Editing a minibinder against a PTS EIIA type-2 domain

The target is a PTS EIIA type-2 domain-containing protein from Pseudomonadota. The site considered here is assembled from helices, strands and loops, and it mixes hydrophobic side chains with polar and charged ones.

Target sequence: MRQAARANESSDCGPLKRLLSRERVAANVKISSKKRMLEELAELLSRQLPGMDQQTVFSILNERERLGSTGIGHGIALPHGRLNGIHEPIAAAMKLAQPLDFDAIDDQPITMVIGLLVPAEATDQHLRILSDLTGAFSDSGFRHAVGEANDADSLFSLLA

Starting binder, 63 residues: MEILTEPSELFDDAYEALSYGISTLRLVSETPNESIYRFEVKGERYAIVVKDGKPTIYRVKEQ

This is the structural model for those sequences.
């Protein structure tokens, strides 16, 4: 029964339901380097985080990325990290205007970025969210739907 | 049949383990007090067992 609607998980709630707000979604983002991408993602993630500066968020994402690329293949990257002082996970989504070389596992450039911050003590929650995201993006129909989303509203509707 | 072996000394924290195998990470078992995830690094298979909020990583061998 889940034919074409299966490619759009909004009928079952997107993989980032309750983690993502419209203000933390951007499309057609122009960036030219890994560092600039993480800086832009940190800005998105910092929206509606009173008292948190985006340099701190950038540092968290960057330190995680230094351990190994979060490019999971098929044009997707999942930069993430643990943040002290928050009580719930926070996500952001960014679709790039141009492919970016990100050392992904399949050696392909990325165009879709999902950022995730989780409370420092929430290991199981962290693993569950990442597992759900990698599962969703393993589906070629979902990847196609995301690839067709050309603005932040469409992207938000697919992810949330 | 899968056999979990002694924890891998390659990884000190489940979070760091994700840096090496995030693309293959999957939840494979869940009970009220225990969750088990699987991932692969360089062709080797691992499991993360989260019990009472504490993760332990094991290398998976098949019988």
């Amino acid at each position: 029964m889940r034919q074409a609607a299966r490619a759009n998980e909004s009928s079952d709630c997107g993989p980032l339901k309750r983690l993502l707000s419209r203000e933390r979604v951007a499309a057609n983002v122009k960036i030219s380097s890994k560092k600039r991408m993480l800086e832009e993602l940190a800005e998105l993630l910092s929206r509606q985080l009173p008292g948190m500066d985006q340099q701190t968020v950038f540092s968290i994402l960057n330190e995680r990325e230094r351990l190994g690329s979060t490019g999971i293949g098929h044009g997707i990257a999942l930069p993430h990290g643990r943040l002290n002082g928050i009580h719930e996970p926070i996500a952001a989504a960014m679709k790039l205007a141009q492919p970016l070389d990100f050392d992904a596992i399949d050696d392909q450039p990325i165009t879709m970025v999902i950022g995730l911050l989780v409370p420092a003590e929430a290991t199981d929650q962290h693993l569950r969210i990442l597992s759900d995201l990698t599962g969703a993006f393993s589906d070629s129909g979902f990847r196609h739907a995301v690839g067709e989303a050309n603005d932040a509203d469409s992207l938000f509707s697919l992810l949330a | 049949m899968e056999i979990l072996t002694e924890p891998s000394e390659l990884f000190d924290d489940a979070y760091e383990a994700l840096s090496y195998g995030i693309s293959t990470l999957r939840l494979v078992s869940e009970t009220p007090n225990e969750s088990i995830y699987r991932f692969e690094v360089k062709g080797e298979r691992y499991a993360i067992v989260v019990k009472d909020g504490k993760p332990t990583i094991y290398r998976v061998k098949e019988q």

All structures and binding changes described here are computational predictions, not experimental observations.

At the outset, the binder's helix sets Tyr15 against target His80, Arg82 and His126, and Leu18 against target Leu127 and Leu130. The following loop brings Ile22 and Leu25 to the surface, and the strands add contacts that include a salt bridge from Glu30 to target Arg128. Throughout, residues named with numbers up to 63 are the binder's, and the rest are the target's. Each round edits the best design so far, called the reference, and is compared with it.

Round 1 makes the edit I22V in the loop, where Ile22 rests against target Ile72, Leu78 and Leu130. Predicted affinity is essentially unchanged, and the edit is not kept. Valine retains only the Leu130 contact, so a slightly smaller branched hydrophobic side chain appears tolerable.

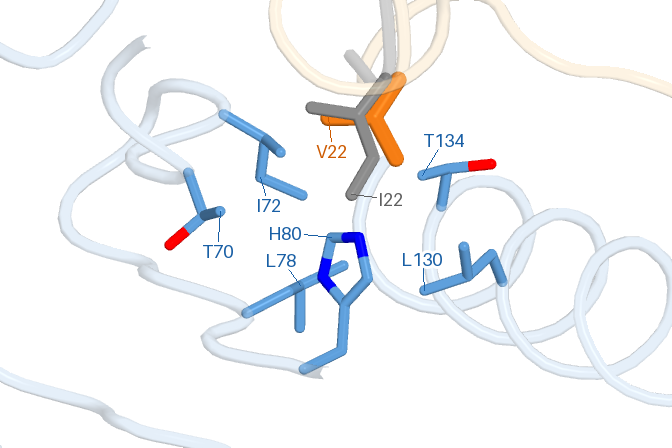
I22V near target Ile72, Leu78 and Leu130, with the old side chain in gray, the new one in orange and target residues in blue. Here and below, any dashes link polar atoms that lie close in one sampled model; the text goes by what most predictions agree on, which may be fewer bonds.

Round 2 tries R26S, on a strand where Arg26 only grazes target Ser131. The edit is expected to leave affinity much the same and is set aside. Serine grazes the same residue, suggesting that the long arginine contributes little.

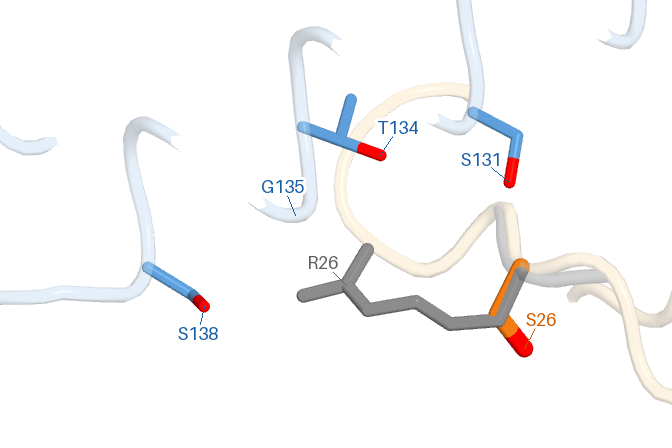
R26S beside target Ser131, Thr134 and Gly135.

In round 3, E6P replaces a first-strand glutamate that has no stable contact with the target. Predicted binding holds level, and the reference stands. Proline makes no lasting contact either. Elsewhere, the Ser19 backbone gains a hydrogen bond to target Arg64 and Tyr20 meets Leu67, while Tyr15 leaves Arg64. These shifts may offset one another.

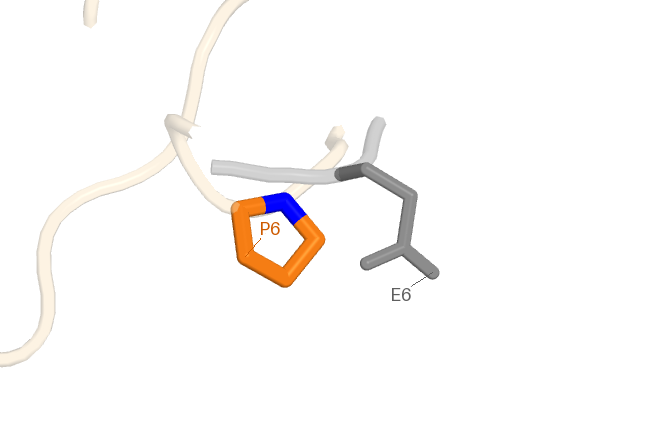
E6P, with no target residue near enough to be drawn.

Round 4 combines S23A+V41Y+P55L. Ser23 in the loop touches target Ile72; on the strands, Val41 has no steady partner and Pro55 touches Thr123. Predicted affinity hardly moves, so none is retained. Ala23 reaches Ile105 as well as Ile72, Tyr41 stays out of contact, and Leu55 keeps Thr123, while Tyr15 loses Arg64. An added contact need not bring a net gain.

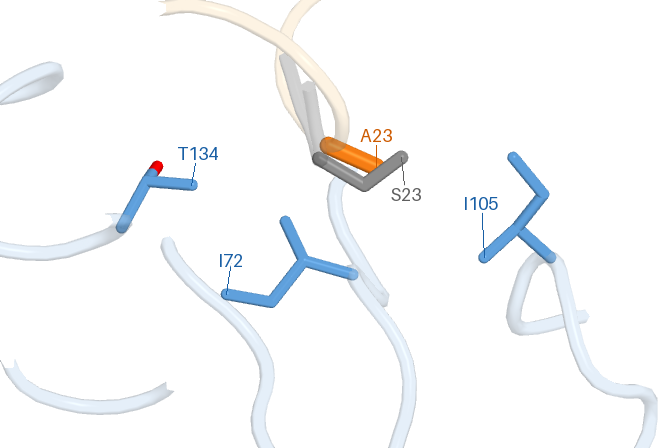
S23A near target Ile72, Ile105 and Thr134.

Round 5 introduces E16V+L25V. Helical Glu16 brushes target Leu67, while Leu25 lies against Leu130 and Ser131 and hydrogen-bonds through its backbone to Thr134. No appreciable change in binding is predicted, and the pair is dropped. Val16 settles onto Leu67, but Val25 keeps only Ser131, so a gain at one position may balance a loss at the other.

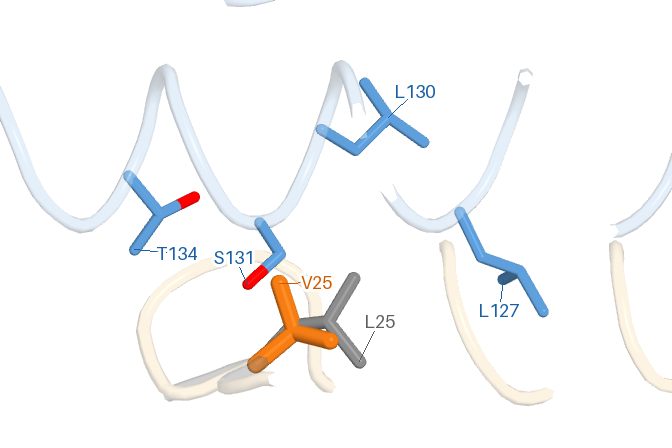
L25V near target Leu127, Leu130, Ser131 and Thr134.

Round 6 uses L18G to remove the helix side chain that contacts target Leu127 and Leu130. Predicted affinity stays about the same, and leucine remains. Gly18 only skims these residues and His126, and the binder adopts a different pose, which makes it hard to judge the value of the leucine itself.

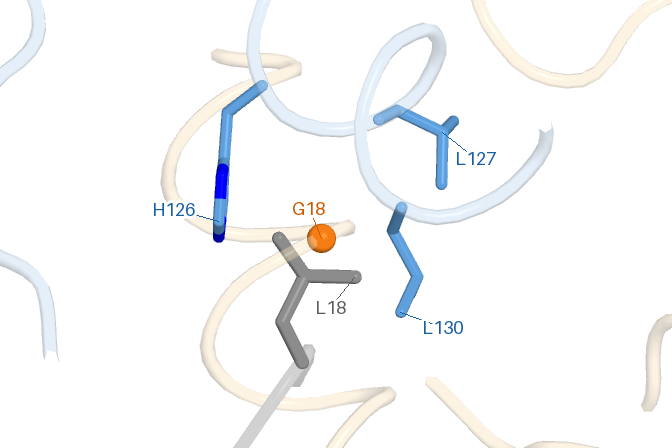
L18G facing target His126, Leu127 and Leu130.

Round 7 applies Y15W+L25F+K54E. Tyr15 contacts target Arg64, His80, Gly81, Arg82 and His126 and hydrogen-bonds to the His80 backbone. Leu25 touches Leu130, Ser131 and Thr134, and Lys54, on a strand, has no stable partner. The combination is predicted to improve binding and becomes the reference.

Trp15 gives up Arg64, Gly81 and the hydrogen bond but reaches Val118 and Leu130. Phe25 exchanges Leu130 for Leu127. Nearby, Ala14 meets Leu127 and Ser19 gains hydrogen bonds to Arg64 and His80, although Tyr37 loses its bonds to Asp124 and its contact with Arg128. The larger aromatic side chains plausibly cover hydrophobic surface better, but no single edit can be credited.

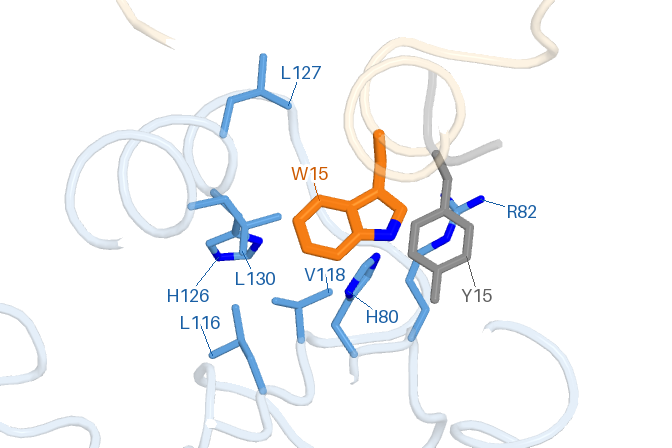
Y15W among target His80, Arg82, Val118, His126 and Leu130.

Round 8 tests A14K in the helix, where Ala14 sits against target Leu127. Predicted affinity decreases, so alanine stays. Lys14 touches Thr123 and His126 but brings its positive charge close to Arg82, and Leu130 now contacts Phe25 in place of Trp15. Charge repulsion is a likely cause, perhaps compounded by the added bulk.

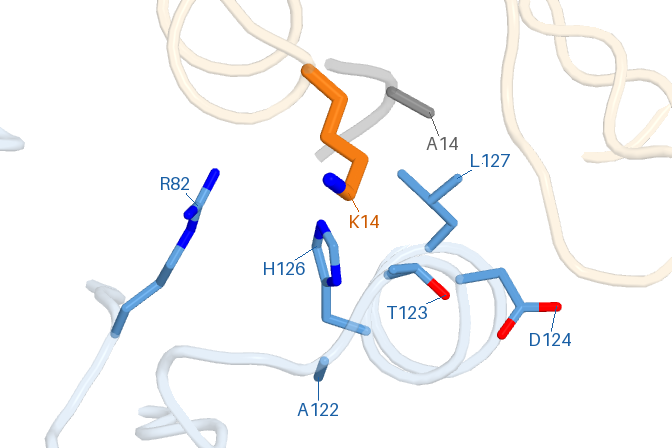
A14K near target Arg82, Thr123, His126 and Leu127.

Round 9 makes S19Q. Ser19, also in the helix, lies against target His80 and hydrogen-bonds to both His80 and Arg64. The edit is expected to reduce affinity and is discarded. Glutamine keeps the backbone bond to Arg64 and lies along Arg64 and Leu67, but the side-chain hydrogen bonds disappear, and Leu18 loses Leu130. The short serine seems better placed for this polar patch.

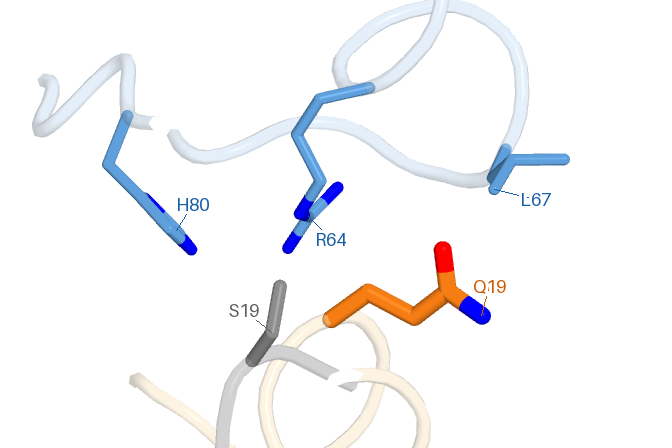
S19Q beside target Arg64, Leu67 and His80.

In round 10, S19E+Y20Q changes the same serine together with its helical neighbor, which leans on target Leu67. The pair is predicted to impair binding and is not adopted. Glu19 forms a salt bridge with Arg64 and a hydrogen bond to His80, yet Gln20 has no steady contact and Ile22 loses His80 and Leu130. The lost packing may outweigh the favorable charge pair.

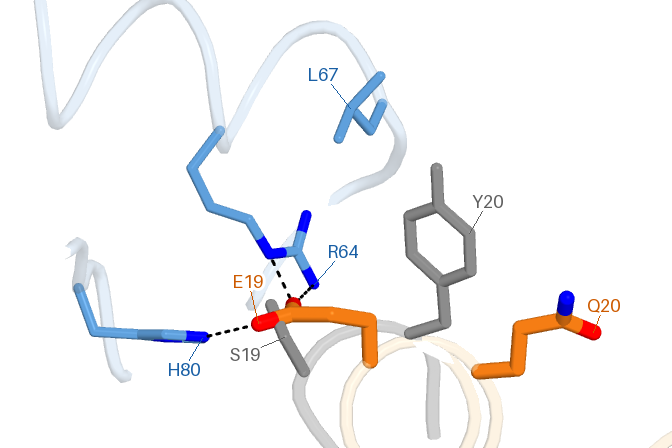
S19E+Y20Q beside target Arg64, Leu67 and His80.

Round 11 alters the loop with I22K+F25W. Ile22 nestles among target Ile72, Leu78, His80 and Leu130, while Phe25 contacts Leu127 and Ser131 and bonds through its backbone to Thr134. Predicted affinity decreases sharply, and the reference is retained. The variant cannot be placed reliably on the target, so its contacts are unknown. Burying a charge among hydrophobic residues is usually costly, though the larger ring could also interfere.

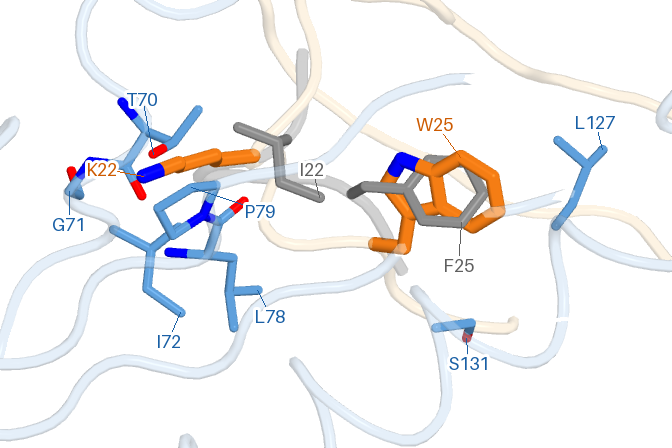
I22K+F25W laid onto the earlier design's pose, near target Ile72, Leu78, Leu127 and Ser131.

Round 12 tries I22M+R26E, replacing that same isoleucine and the arginine that grazes target Ser131. These edits are expected to reduce affinity greatly, and neither is kept. No dependable pose emerges to explain why. Flexible, unbranched methionine may fit poorly, or the charge reversal may matter; the two effects cannot be separated.

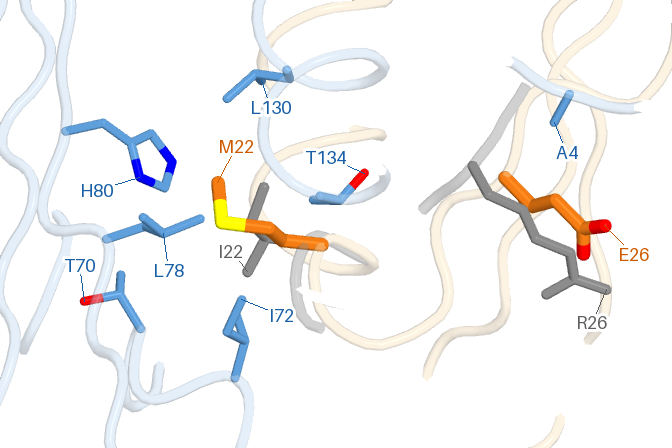
I22M+R26E with target Ile72, Leu78, His80 and Leu130.

Round 13 makes I22Q alone, putting an amide where isoleucine meets target Ile72, Leu78, His80 and Leu130. It is predicted to impair binding severely and is rejected. The bound arrangement is again uncertain, but this time the loss belongs to position 22, whose largely hydrophobic surroundings probably accommodate a polar group badly.

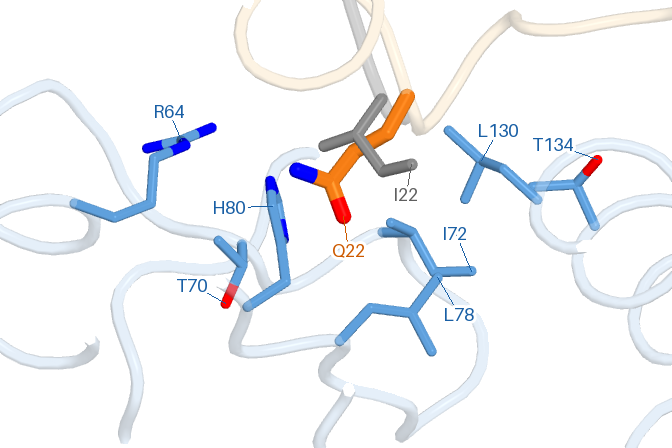
I22Q among target Ile72, Leu78, His80 and Leu130.

Round 14 returns to the helix with L18F+S19D. Leu18 contacts target Leu127 and Leu130, and Ser19 bonds to Arg64 and His80. Predicted affinity decreases, leaving the reference in place. Without a trustworthy pose, crowding by phenylalanine and loss of the serine's hydrogen bonds remain only possibilities.

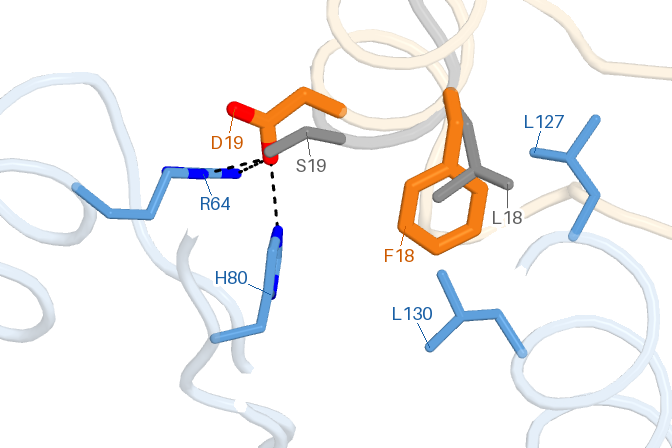
L18F+S19D near target Arg64, His80, Leu127 and Leu130.

Round 15 tests L18A, shortening the side chain that faces target Leu127 and Leu130. Predicted affinity increases greatly, and this variant becomes the reference. Ala18 scarcely reaches either leucine, while Phe25 gains Leu130 and the Leu27 backbone loses its hydrogen bond to Ser131. The contacts alone do not explain so large a gain. One reading is that alanine leaves room for Trp15 and Phe25 while supporting the helix. Glycine, which gave no gain, favors helices less and was tried before those aromatic residues were present.

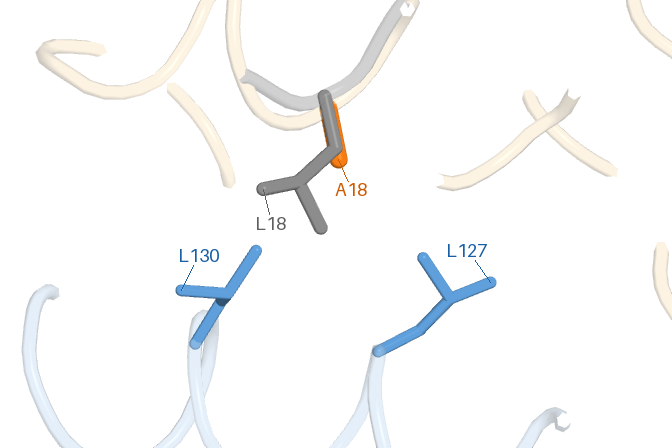
L18A facing target Leu127 and Leu130.

Round 16 combines T5V+W15F+I22L. Thr5, on the first strand, has no stable contact. Trp15 touches target His80, Arg82, Val118, His126 and Leu130, and Ile22 touches Ile72, Leu78, His80 and Leu130. Binding is predicted to be about equal, so the edits are not carried forward. Phe15 preserves the tryptophan's partners, Leu22 trades Leu130 for Thr70, and Val5 stays out of contact. Both interface positions seem to accept these close chemical relatives.

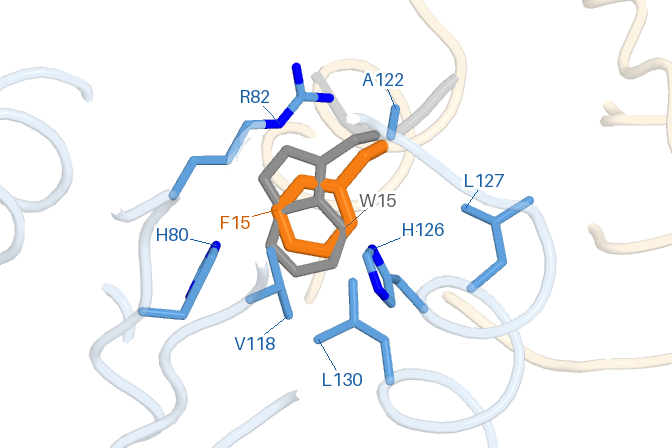
W15F among target His80, Arg82, Val118, His126 and Leu130.

Round 17 makes S23T in the loop, where Ser23 now lies against target Ile72 and Ile105. Expected affinity is much as before, and the edit is not kept. Threonine touches the same isoleucines, and its extra methyl group apparently adds little.

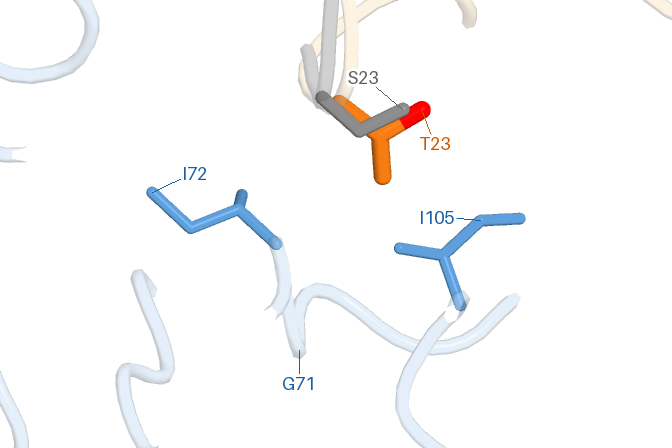
S23T beside target Gly71, Ile72 and Ile105.

Round 18 applies P7A+S23A, changing a loop proline with no steady target contact and the serine beside target Ile72 and Ile105. The pair is expected to enhance affinity and becomes the reference. Ala23 keeps both isoleucine contacts, Ala7 has no stable partner, and Asp13 comes near the like-charged target Asp124, so the contacts offer no clear explanation. Removing a hydroxyl from a hydrophobic patch may help, but the round 4 combination containing S23A gave no gain, and P7A could act through the backbone.

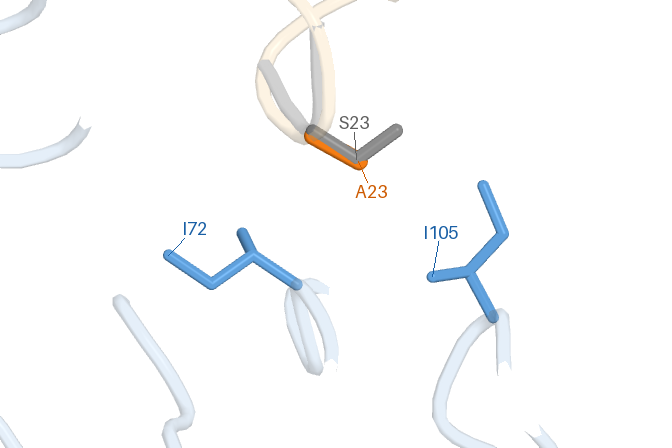
S23A beside target Ile72 and Ile105.

The best design overall is this last reference. It carries P7A+Y15W+L18A+S23A+L25F+K54E, its interface is modelled with confidence, and its predicted binding is far better than that of the starting design.

Final sequence: MEILTEASELFDDAWEAASYGIATFRLVSETPNESIYRFEVKGERYAIVVKDGEPTIYRVKEQ

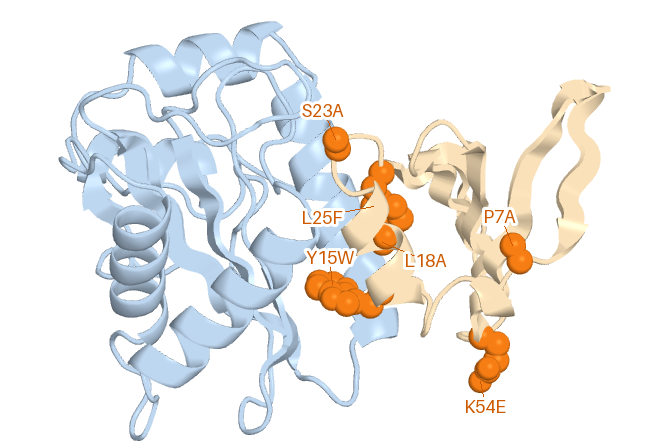
The final complex, with the target in pale blue, the binder in pale orange and the side chains that differ from the start as orange spheres.

For this target, the predictions favor an interface built on hydrophobic side chains at binder positions 15, 22 and 25. Position 15 suits an aromatic ring, tryptophan or apparently phenylalanine, spanning target His80, Arg82, Val118, His126 and Leu130. Position 22 suits a branched aliphatic residue directed toward Ile72, Leu78 and Leu130, with valine and leucine tolerated in place of isoleucine. Phenylalanine at 25 covers Leu127, Leu130 and Ser131 while its backbone bonds to Thr134, although its individual contribution is not isolated.

Around these anchors, the predictions favor small residues: alanine at 14 and especially at 18, serine at 19 to hydrogen-bond with target Arg64 and His80, and a small side chain such as alanine at 23. Further support in the model comes from Tyr20 on target Leu67, Tyr37 and Ile48 on Leu127, and salt bridges from Asp13 to Arg82 and from Glu30 to Arg128. The predictions argue against a polar residue at 22, lysine at 14 near Arg82, and glutamine at 19. Acidic residues at 19, glutamine at 20, phenylalanine at 18, lysine or methionine at 22, tryptophan at 25 and glutamate at 26 also warrant caution, though each was tested only alongside another edit.